The target is a DUF5667 domain-containing protein from an Acidobacteriota bacterium.

Target sequence: MKRLLLIPLLCSVSFGAPADKKDSPEQQSAARIEELKQKVARDSEKDLCIDSAELVRELVEEFDFRMSATKLEAAQQALTDIGTYADKARDGAKNTHHKLKQAELTLHKASRRLADIAQSSAVENRAAIMAIVKRIEAADDEVLNQLFKH

Starting nanobody, numbered sequentially along the chain: QVQLVESGGGLVQAGGSLRLACIASGRTSIIVIIAWFRQAPGKEREFVAAIKWGTGGTYYGESVKGRFTISRDNAKNTVYLQMNRLKPEDTAVYFCAARVPTPDDDDPGNYFRFWGQGTQVTVSS

Folding the sequences together gives this model.
Amino acid sequence: MKRLLLIPLLCSVSFGAPADKKDSPEQQSAARIEELKQKVARDSEKDLCIDSAELVRELVEEFDFRMSATKLEAAQQALTDIGTYADKARDGAKNTHHKLKQAELTLHKASRRLADIAQSSAVENRAAIMAIVKRIEAADDEVLNQLFKH
Amino acid sequence: QVQLVESGGGLVQAGGSLRLACIASGRTSIIVIIAWFRQAPGKEREFVAAIKWGTGGTYYGESVKGRFTISRDNAKNTVYLQMNRLKPEDTAVYFCAARVPTPDDDDPGNYFRFWGQGTQVTVSS
Repeated sequence: MKRLLLIPLLCSVSFGAPADKKDSPEQQSAARIEELKQKVARDSEKDLCIDSAELVRELVEEFDFRMSATKLEAAQQALTDIGTYADKARDGAKNTHHKLKQAELTLHKASRRLADIAQSSAVENRAAIMAIVKRIEAADDEVLNQLFKH
Repeated sequence: QVQLVESGGGLVQAGGSLRLACIASGRTSIIVIIAWFRQAPGKEREFVAAIKWGTGGTYYGESVKGRFTISRDNAKNTVYLQMNRLKPEDTAVYFCAARVPTPDDDDPGNYFRFWGQGTQVTVSS
């Protein structure tokens, strides 16, 4: 199993404000991720694909944030989770016709976003990130197979 | 923003072949999928084949799998549909369509945003 290598710190990240008018992007993303994980945990076959796809999209942004903040353990967990929920979206696609166009749009955007993050990352991290991109792409391909079958 | 023009339709006897072309122009760099659909009189539009613009992955409707081949010439911004072993039930108007996602693309009803005018394929028995 490949391990995520240390990523050089990028110093241009904006910081969230203390206790002011709105939650930081980190807090908003973490709240949405927890909400989506709870939904996926309770999902029927109908909703598993679309809800897992939405979680994948949110986890890609969590990964980018944690990488930029040099929170490498959390970044590795987010990357692992992306793969897990991409696989759930792929498996869920086989058992539903519900919201397959929406799931495809979401998975495609997530794969492109994560591929862009890989390209801007340190060379030693690109292979690990691209391996997860391929799992999102495999989920997108399964959704396309089901979408164009029906 | 994206314009699609089909060509290559016509009359052919059963068992024959035709090659359709879908020529894309305009902002072609934002296309992610080109697909072919067909519609016979009185029938609903049917998916035929699709190709991913970047990776070249291909998808086929069950009724055409093994007989039709979709391909792309990136230099010409053209997608081809090679149709072999044509049957009378392949008779239809054939349309190409482009999927172009936008940042606010939440509407699955507009999944393919751009469409050609269509080209008639008629297969006589």

All structures and effects of mutations here are inferred by computation, and none has been measured.

## Trial 1: positions 59 and 105

Two nanobody residues change together: Y to W at position 59 in CDR2, and D to E at position 105 in CDR3. Y59 rests against the target's L144, N145 and F148, and D105 against its L105. Compared with the starting design, the double mutant is predicted to bind more strongly, so it becomes the running best.

W59 lies on L144 and F148, while E105 only grazes L105, and the backbone hydrogen bond between the binder's P103 and the target's K109 disappears. A broader ring may cover the hydrophobic patch better, but either mutation could be responsible for the gain.

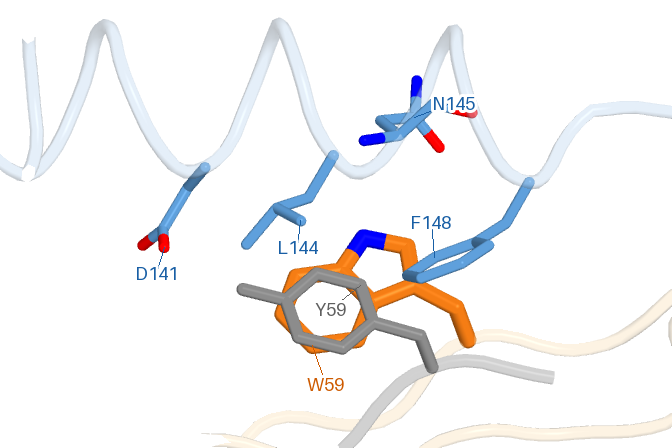
Y to W at position 59, with the old side chain in gray, the new one in orange, and target residues D141, L144, N145 and F148 in blue. These views use one predicted model apiece and draw its polar contacts as dashes; some don't hold up in repeat predictions, and the text doesn't count them.

## Trial 2: position 52

K to E at position 52 reverses the charge of a CDR2 residue that forms a salt bridge with the target's D141. When this mutation is modeled, the complex is greatly destabilized, and K52 stays.

The variant finds no reliable binding position. D141 has another acid, D140, beside it, so a glutamate here probably trades attraction for repulsion.

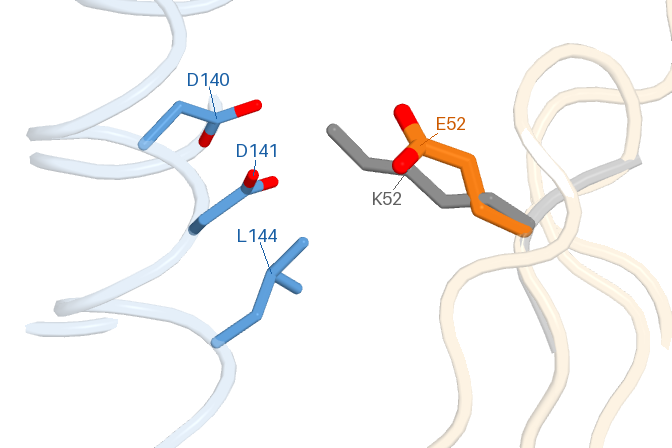
K to E at position 52, overlaid on the earlier design's pose, near target residues D140, D141 and L144.

## Trial 3: position 99

R to A at position 99 shortens a CDR3 side chain that pairs with the target's E104 and leans on L105. This leaves the nanobody's predicted hold about as it was, and the running best is unchanged.

A99 has no lasting contact with the target. A salt bridge can look important yet add little overall, perhaps because both charges must shed water to form it.

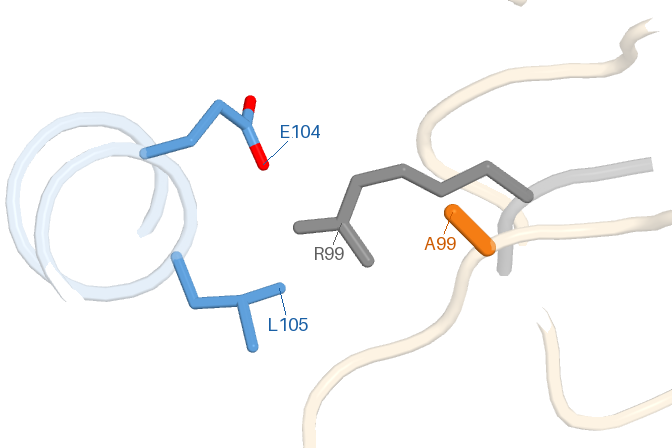
R to A at position 99, with target residues E104 and L105.

## Trial 4: position 111

Next is Y to D at position 111 in CDR3, where the tyrosine sits against the target's K101 and E104 and hydrogen bonds to E104. We'd expect this variant to bind far more weakly than the running best, so it is dropped.

No dependable arrangement of the complex emerges. Aspartate removes the ring and brings a negative charge toward E104, and either could be costly.

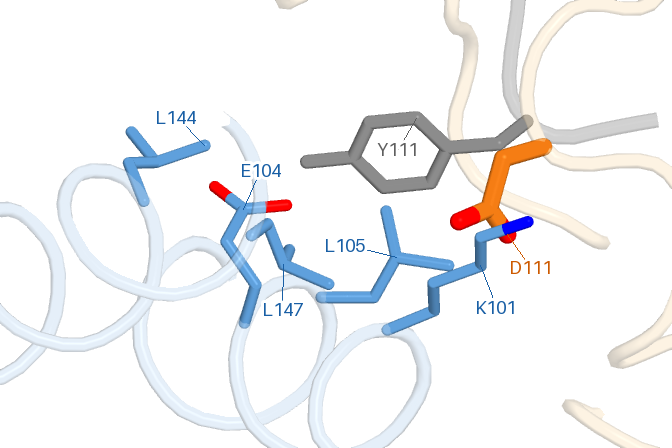
Y to D at position 111, with target residues K101, E104, L105, L144 and L147.

## Trial 5: position 32

V to A at position 32 trims a CDR1 residue that touches the target's H108. Predicted affinity roughly matches the running best, which keeps its valine.

A32 makes no consistent contact, which suggests that the touch on H108 contributes little.

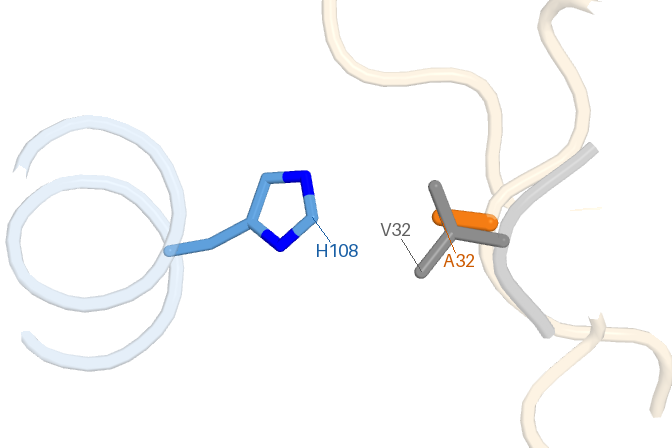
V to A at position 32, beside target residue H108.

## Trial 6: position 33

I to L at position 33 alters the neighboring CDR1 residue, which packs against the target's L144. The computed verdict on binding is favorable, and L33 joins the running best.

Leucine meets the same L144, so the contacts alone don't explain the gain. It branches farther from the backbone than isoleucine does, and that shape may sit more comfortably here.

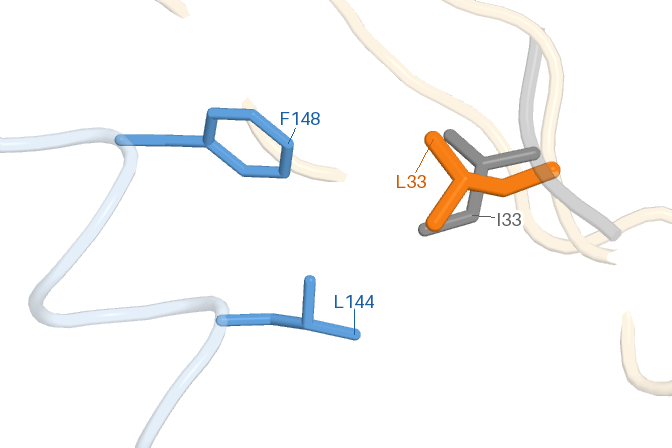
I to L at position 33, with target residues L144 and F148.

## Trial 7: positions 50 and 111

This trial pairs A to G at position 50 with Y to L at position 111. A50, in CDR2, touches the target's F148. Y111 now lies against K101, E104, L105 and L147, with its hydrogen bond to E104. Against the running best, predicted binding is much weaker, and neither mutation is kept.

The nanobody has no well-defined placement on the target. Leucine lacks tyrosine's flat ring and hydroxyl, while glycine removes the methyl group facing F148. Both are plausible causes, and this trial can't separate them.

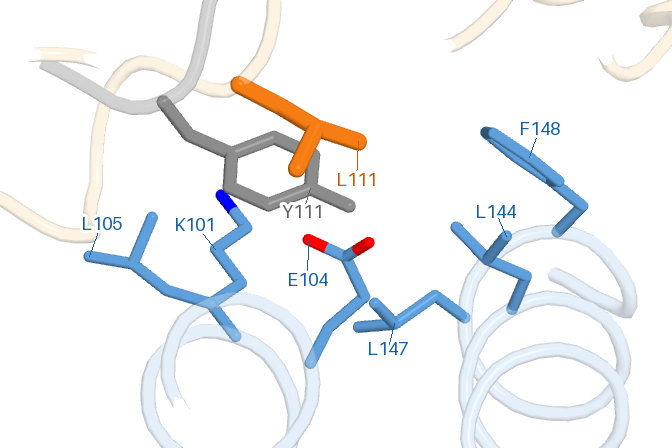
Y to L at position 111, with target residues K101, E104, L105, L144, L147 and F148.

## Trial 8: positions 106 and 111

Here CDR3 takes D to T at position 106 and Y to K at position 111. D106 only brushes the target's R57, Q102 and T106, while Y111 holds its place among K101, E104, L105 and L147. The modeled complex is severely destabilized, and both mutations are discarded.

Again the docking is uncertain. Lysine could in principle pair with E104, but it would also approach the positive K101 and offer the leucines no ring. Losing the acid at position 106 may contribute too.

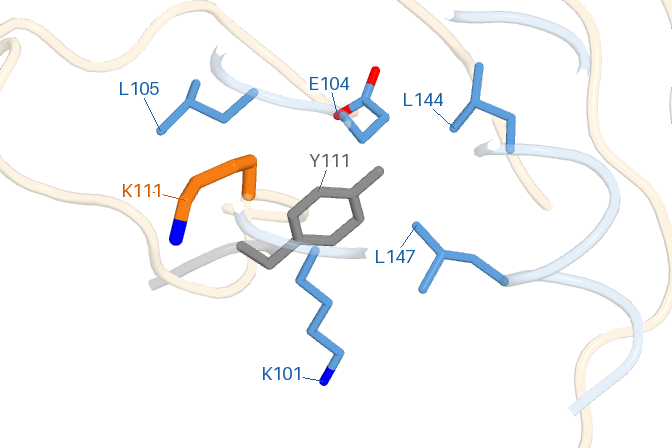
Y to K at position 111, with target residues K101, E104, L105, L144 and L147.

## Trial 9: position 99

R to K at position 99 swaps one positive residue for another, where arginine both lies against the target's E104 and forms a salt bridge with it. This loosens the predicted grip relative to the running best, so R99 remains.

K99 keeps the salt bridge but not the packing, and the binder's K52 loses a bridge to D140. Since alanine was tolerated here in an earlier design, lost packing is an incomplete explanation. Lysine may instead nudge the wider interface out of place.

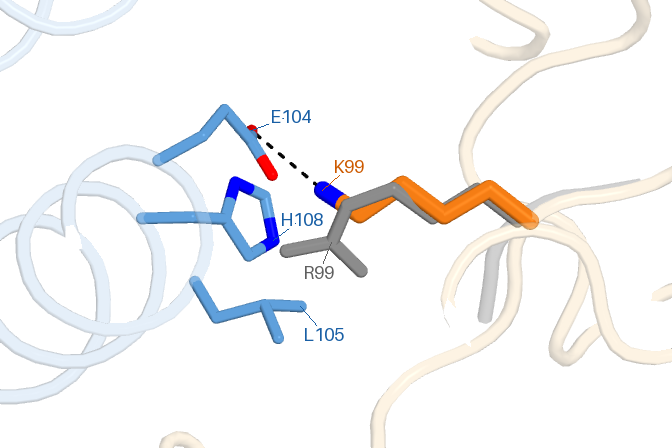
R to K at position 99, with target residues E104, L105 and H108.

## Trial 10: position 105

E to D at position 105 restores the starting residue. In the running best, E105 rests on the target's K109 and forms a salt bridge with it. We'd expect weaker binding from this variant, and E105 is retained.

D105 makes only glancing contact with the target's L105 and K109, and the binder's R99 stops packing against E104. The charge is the same, so glutamate's extra reach probably matters. This hints that E105 had a share in the first trial's gain.

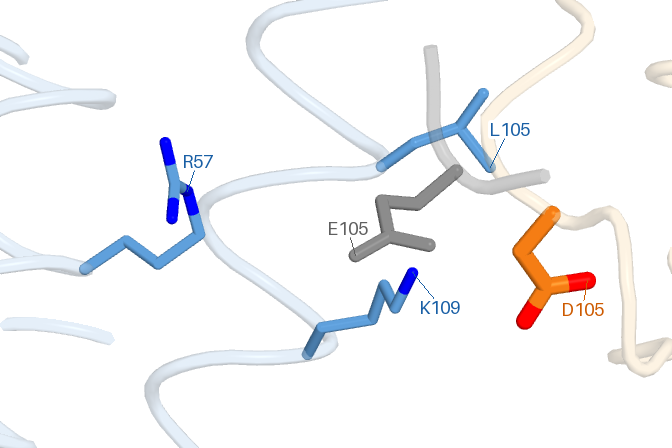
E to D at position 105, with target residues R57, L105 and K109.

## Trial 11: position 107

D to G at position 107 removes a CDR3 side chain that just skims the target's L105. Predicted affinity falls sharply relative to the running best, and the mutation is set aside.

G107 has no steady contact, and the effects spread. The binder's E105 loses its bridge to K109, P108 leaves K101, and R99 no longer packs on E104, although W59 gains a hydrogen bond to N145. D107 may help shape the loop, which a flexible glycine would do poorly.

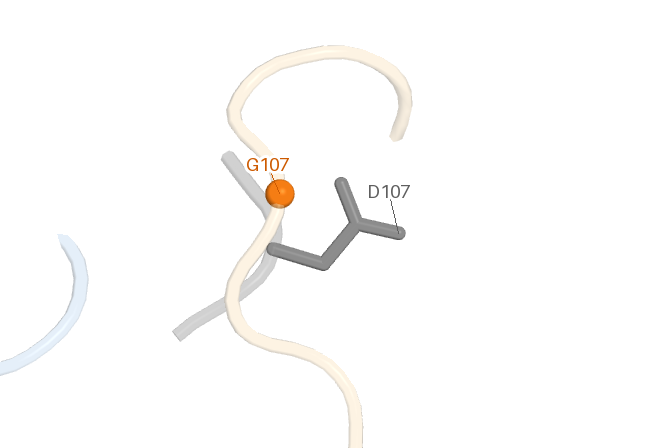
D to G at position 107, with the earlier binder overlaid on the new pose and no target residue close enough to draw.

## Trial 12: position 101

P to D at position 101 changes a CDR3 proline that touched the target's H108 in the starting design but has no steady contact in the running best. The predicted verdict is strongly favorable, and D101 is carried forward.

D101 itself only grazes H108 and K109. Around it, the binder's T102 gains a backbone hydrogen bond to K109 and D106 settles against the target's Q102 and L105, while E105 gives up its salt bridge. Releasing proline's backbone constraint may let the loop seat better, and a negative charge near K109 could also help.

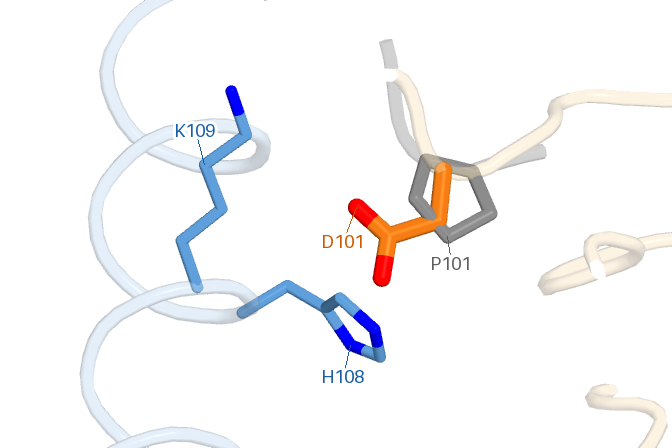
P to D at position 101, with target residues H108 and K109.

## Trial 13: position 108

P to N at position 108 replaces another CDR3 proline, this one nestled against the target's K101, Q102 and L105. Versus the running best, computed binding is weaker, so P108 stays.

N108 makes no sustained contact, and the binder's D106 loses both its hydrogen bond to Q102 and its packing on Q102 and L105. This proline seems to supply a nonpolar surface while also holding nearby residues in position.

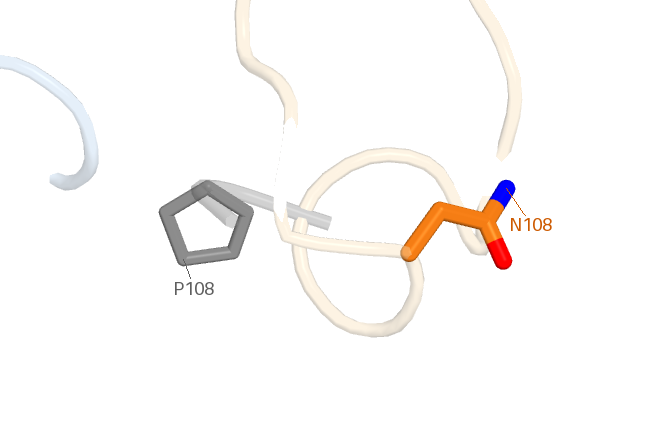
P to N at position 108, with the earlier binder overlaid on the new pose and no target residue near enough to show.

## Trial 14: position 50

A to F at position 50 puts a large ring where a methyl group meets the target's F148. When it is modeled, the complex is destabilized, and the running best keeps A50.

F50 reaches both L144 and F148, but the binder's L33 and W59 lose touch with F148, and K52 loses its bridge to D140. The ring probably crowds a space that its neighbors already fill well.

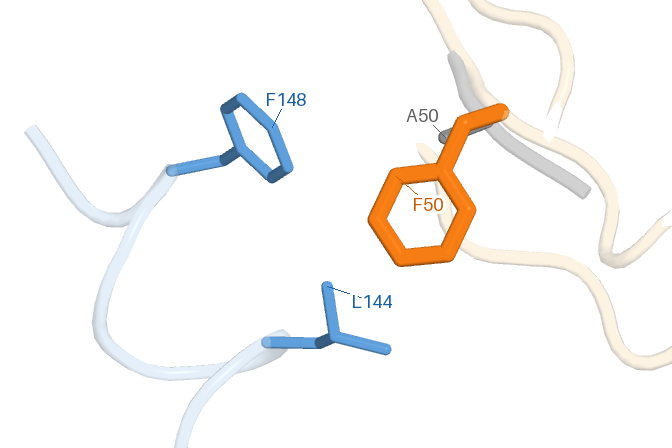
A to F at position 50, with target residues L144 and F148.

## Trial 15: position 111

Y to W at position 111 enlarges the aromatic residue that contacts the target's K101, E104, L105 and L147 and hydrogen bonds to E104. The predicted hold becomes much looser than the running best's, and the tyrosine stays.

W111 keeps the hydrogen bond and extends to L144 and F148, and the binder's E105 gains contact with L105 and K109. However, T102 loses its backbone bond to K109, and D106 parts from Q102. The larger ring may displace the loop. Taken with the other replacements here, this suggests a site suited to tyrosine's particular size and shape.

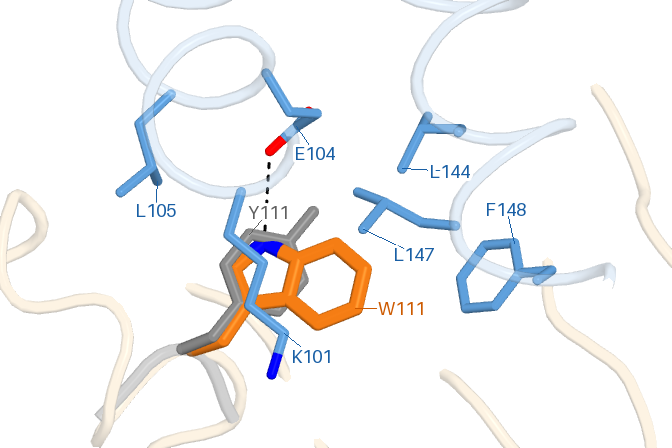
Y to W at position 111, with target residues K101, E104, L105, L144, L147 and F148.

## What this target wants

The best design overall comes from trial 12 and is predicted to bind far better than the start, with a confidently modeled interface. It carries I to L at position 33, Y to W at 59, P to D at 101 and D to E at 105.

Final sequence: QVQLVESGGGLVQAGGSLRLACIASGRTSIIVLIAWFRQAPGKEREFVAAIKWGTGGTWYGESVKGRFTISRDNAKNTVYLQMNRLKPEDTAVYFCAARVDTPDEDDPGNYFRFWGQGTQVTVSS

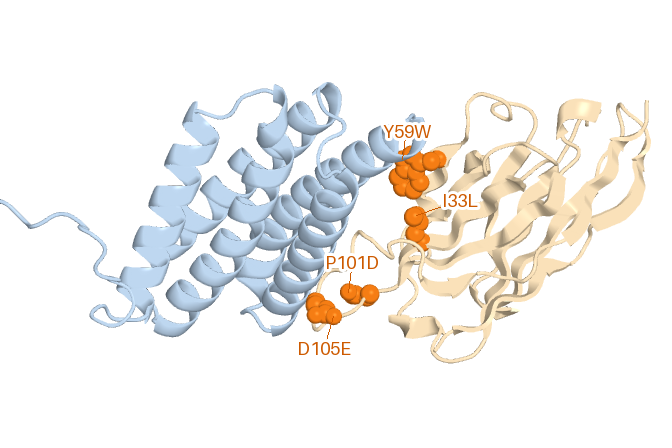
The whole final complex, with the target in pale blue, the nanobody in pale orange, and side chains that differ from the start as orange spheres.

The predictions favor a close hydrophobic fit around the target's helical L144 and F148. The binder's L33 and W59 touch both, while F47, a small A50 and F112 meet F148. Next to this patch, the acidic D140 and D141 call for a positive partner, supplied by K52.

Along the target's helix from K101 to K109, the predictions favor tyrosine at binder position 111, proline at 108, and aspartate at 101 and 107, the last two probably acting largely through loop shape. In the final model, the binder's T102 and D106 engage K109, and D106 also bonds to Q102. Glutamate beat aspartate at position 105, though its salt bridge is absent from the final design. The contacts of V32 and R99 appear more dispensable.

The changes to avoid, by these predictions, are a negative charge at position 52, a bulky ring at 50, lysine at 99, glycine at 107, asparagine at 108, and any of the tested replacements for Y111. A side chain that reaches more of the target can still lower predicted affinity if its neighbors lose their hold.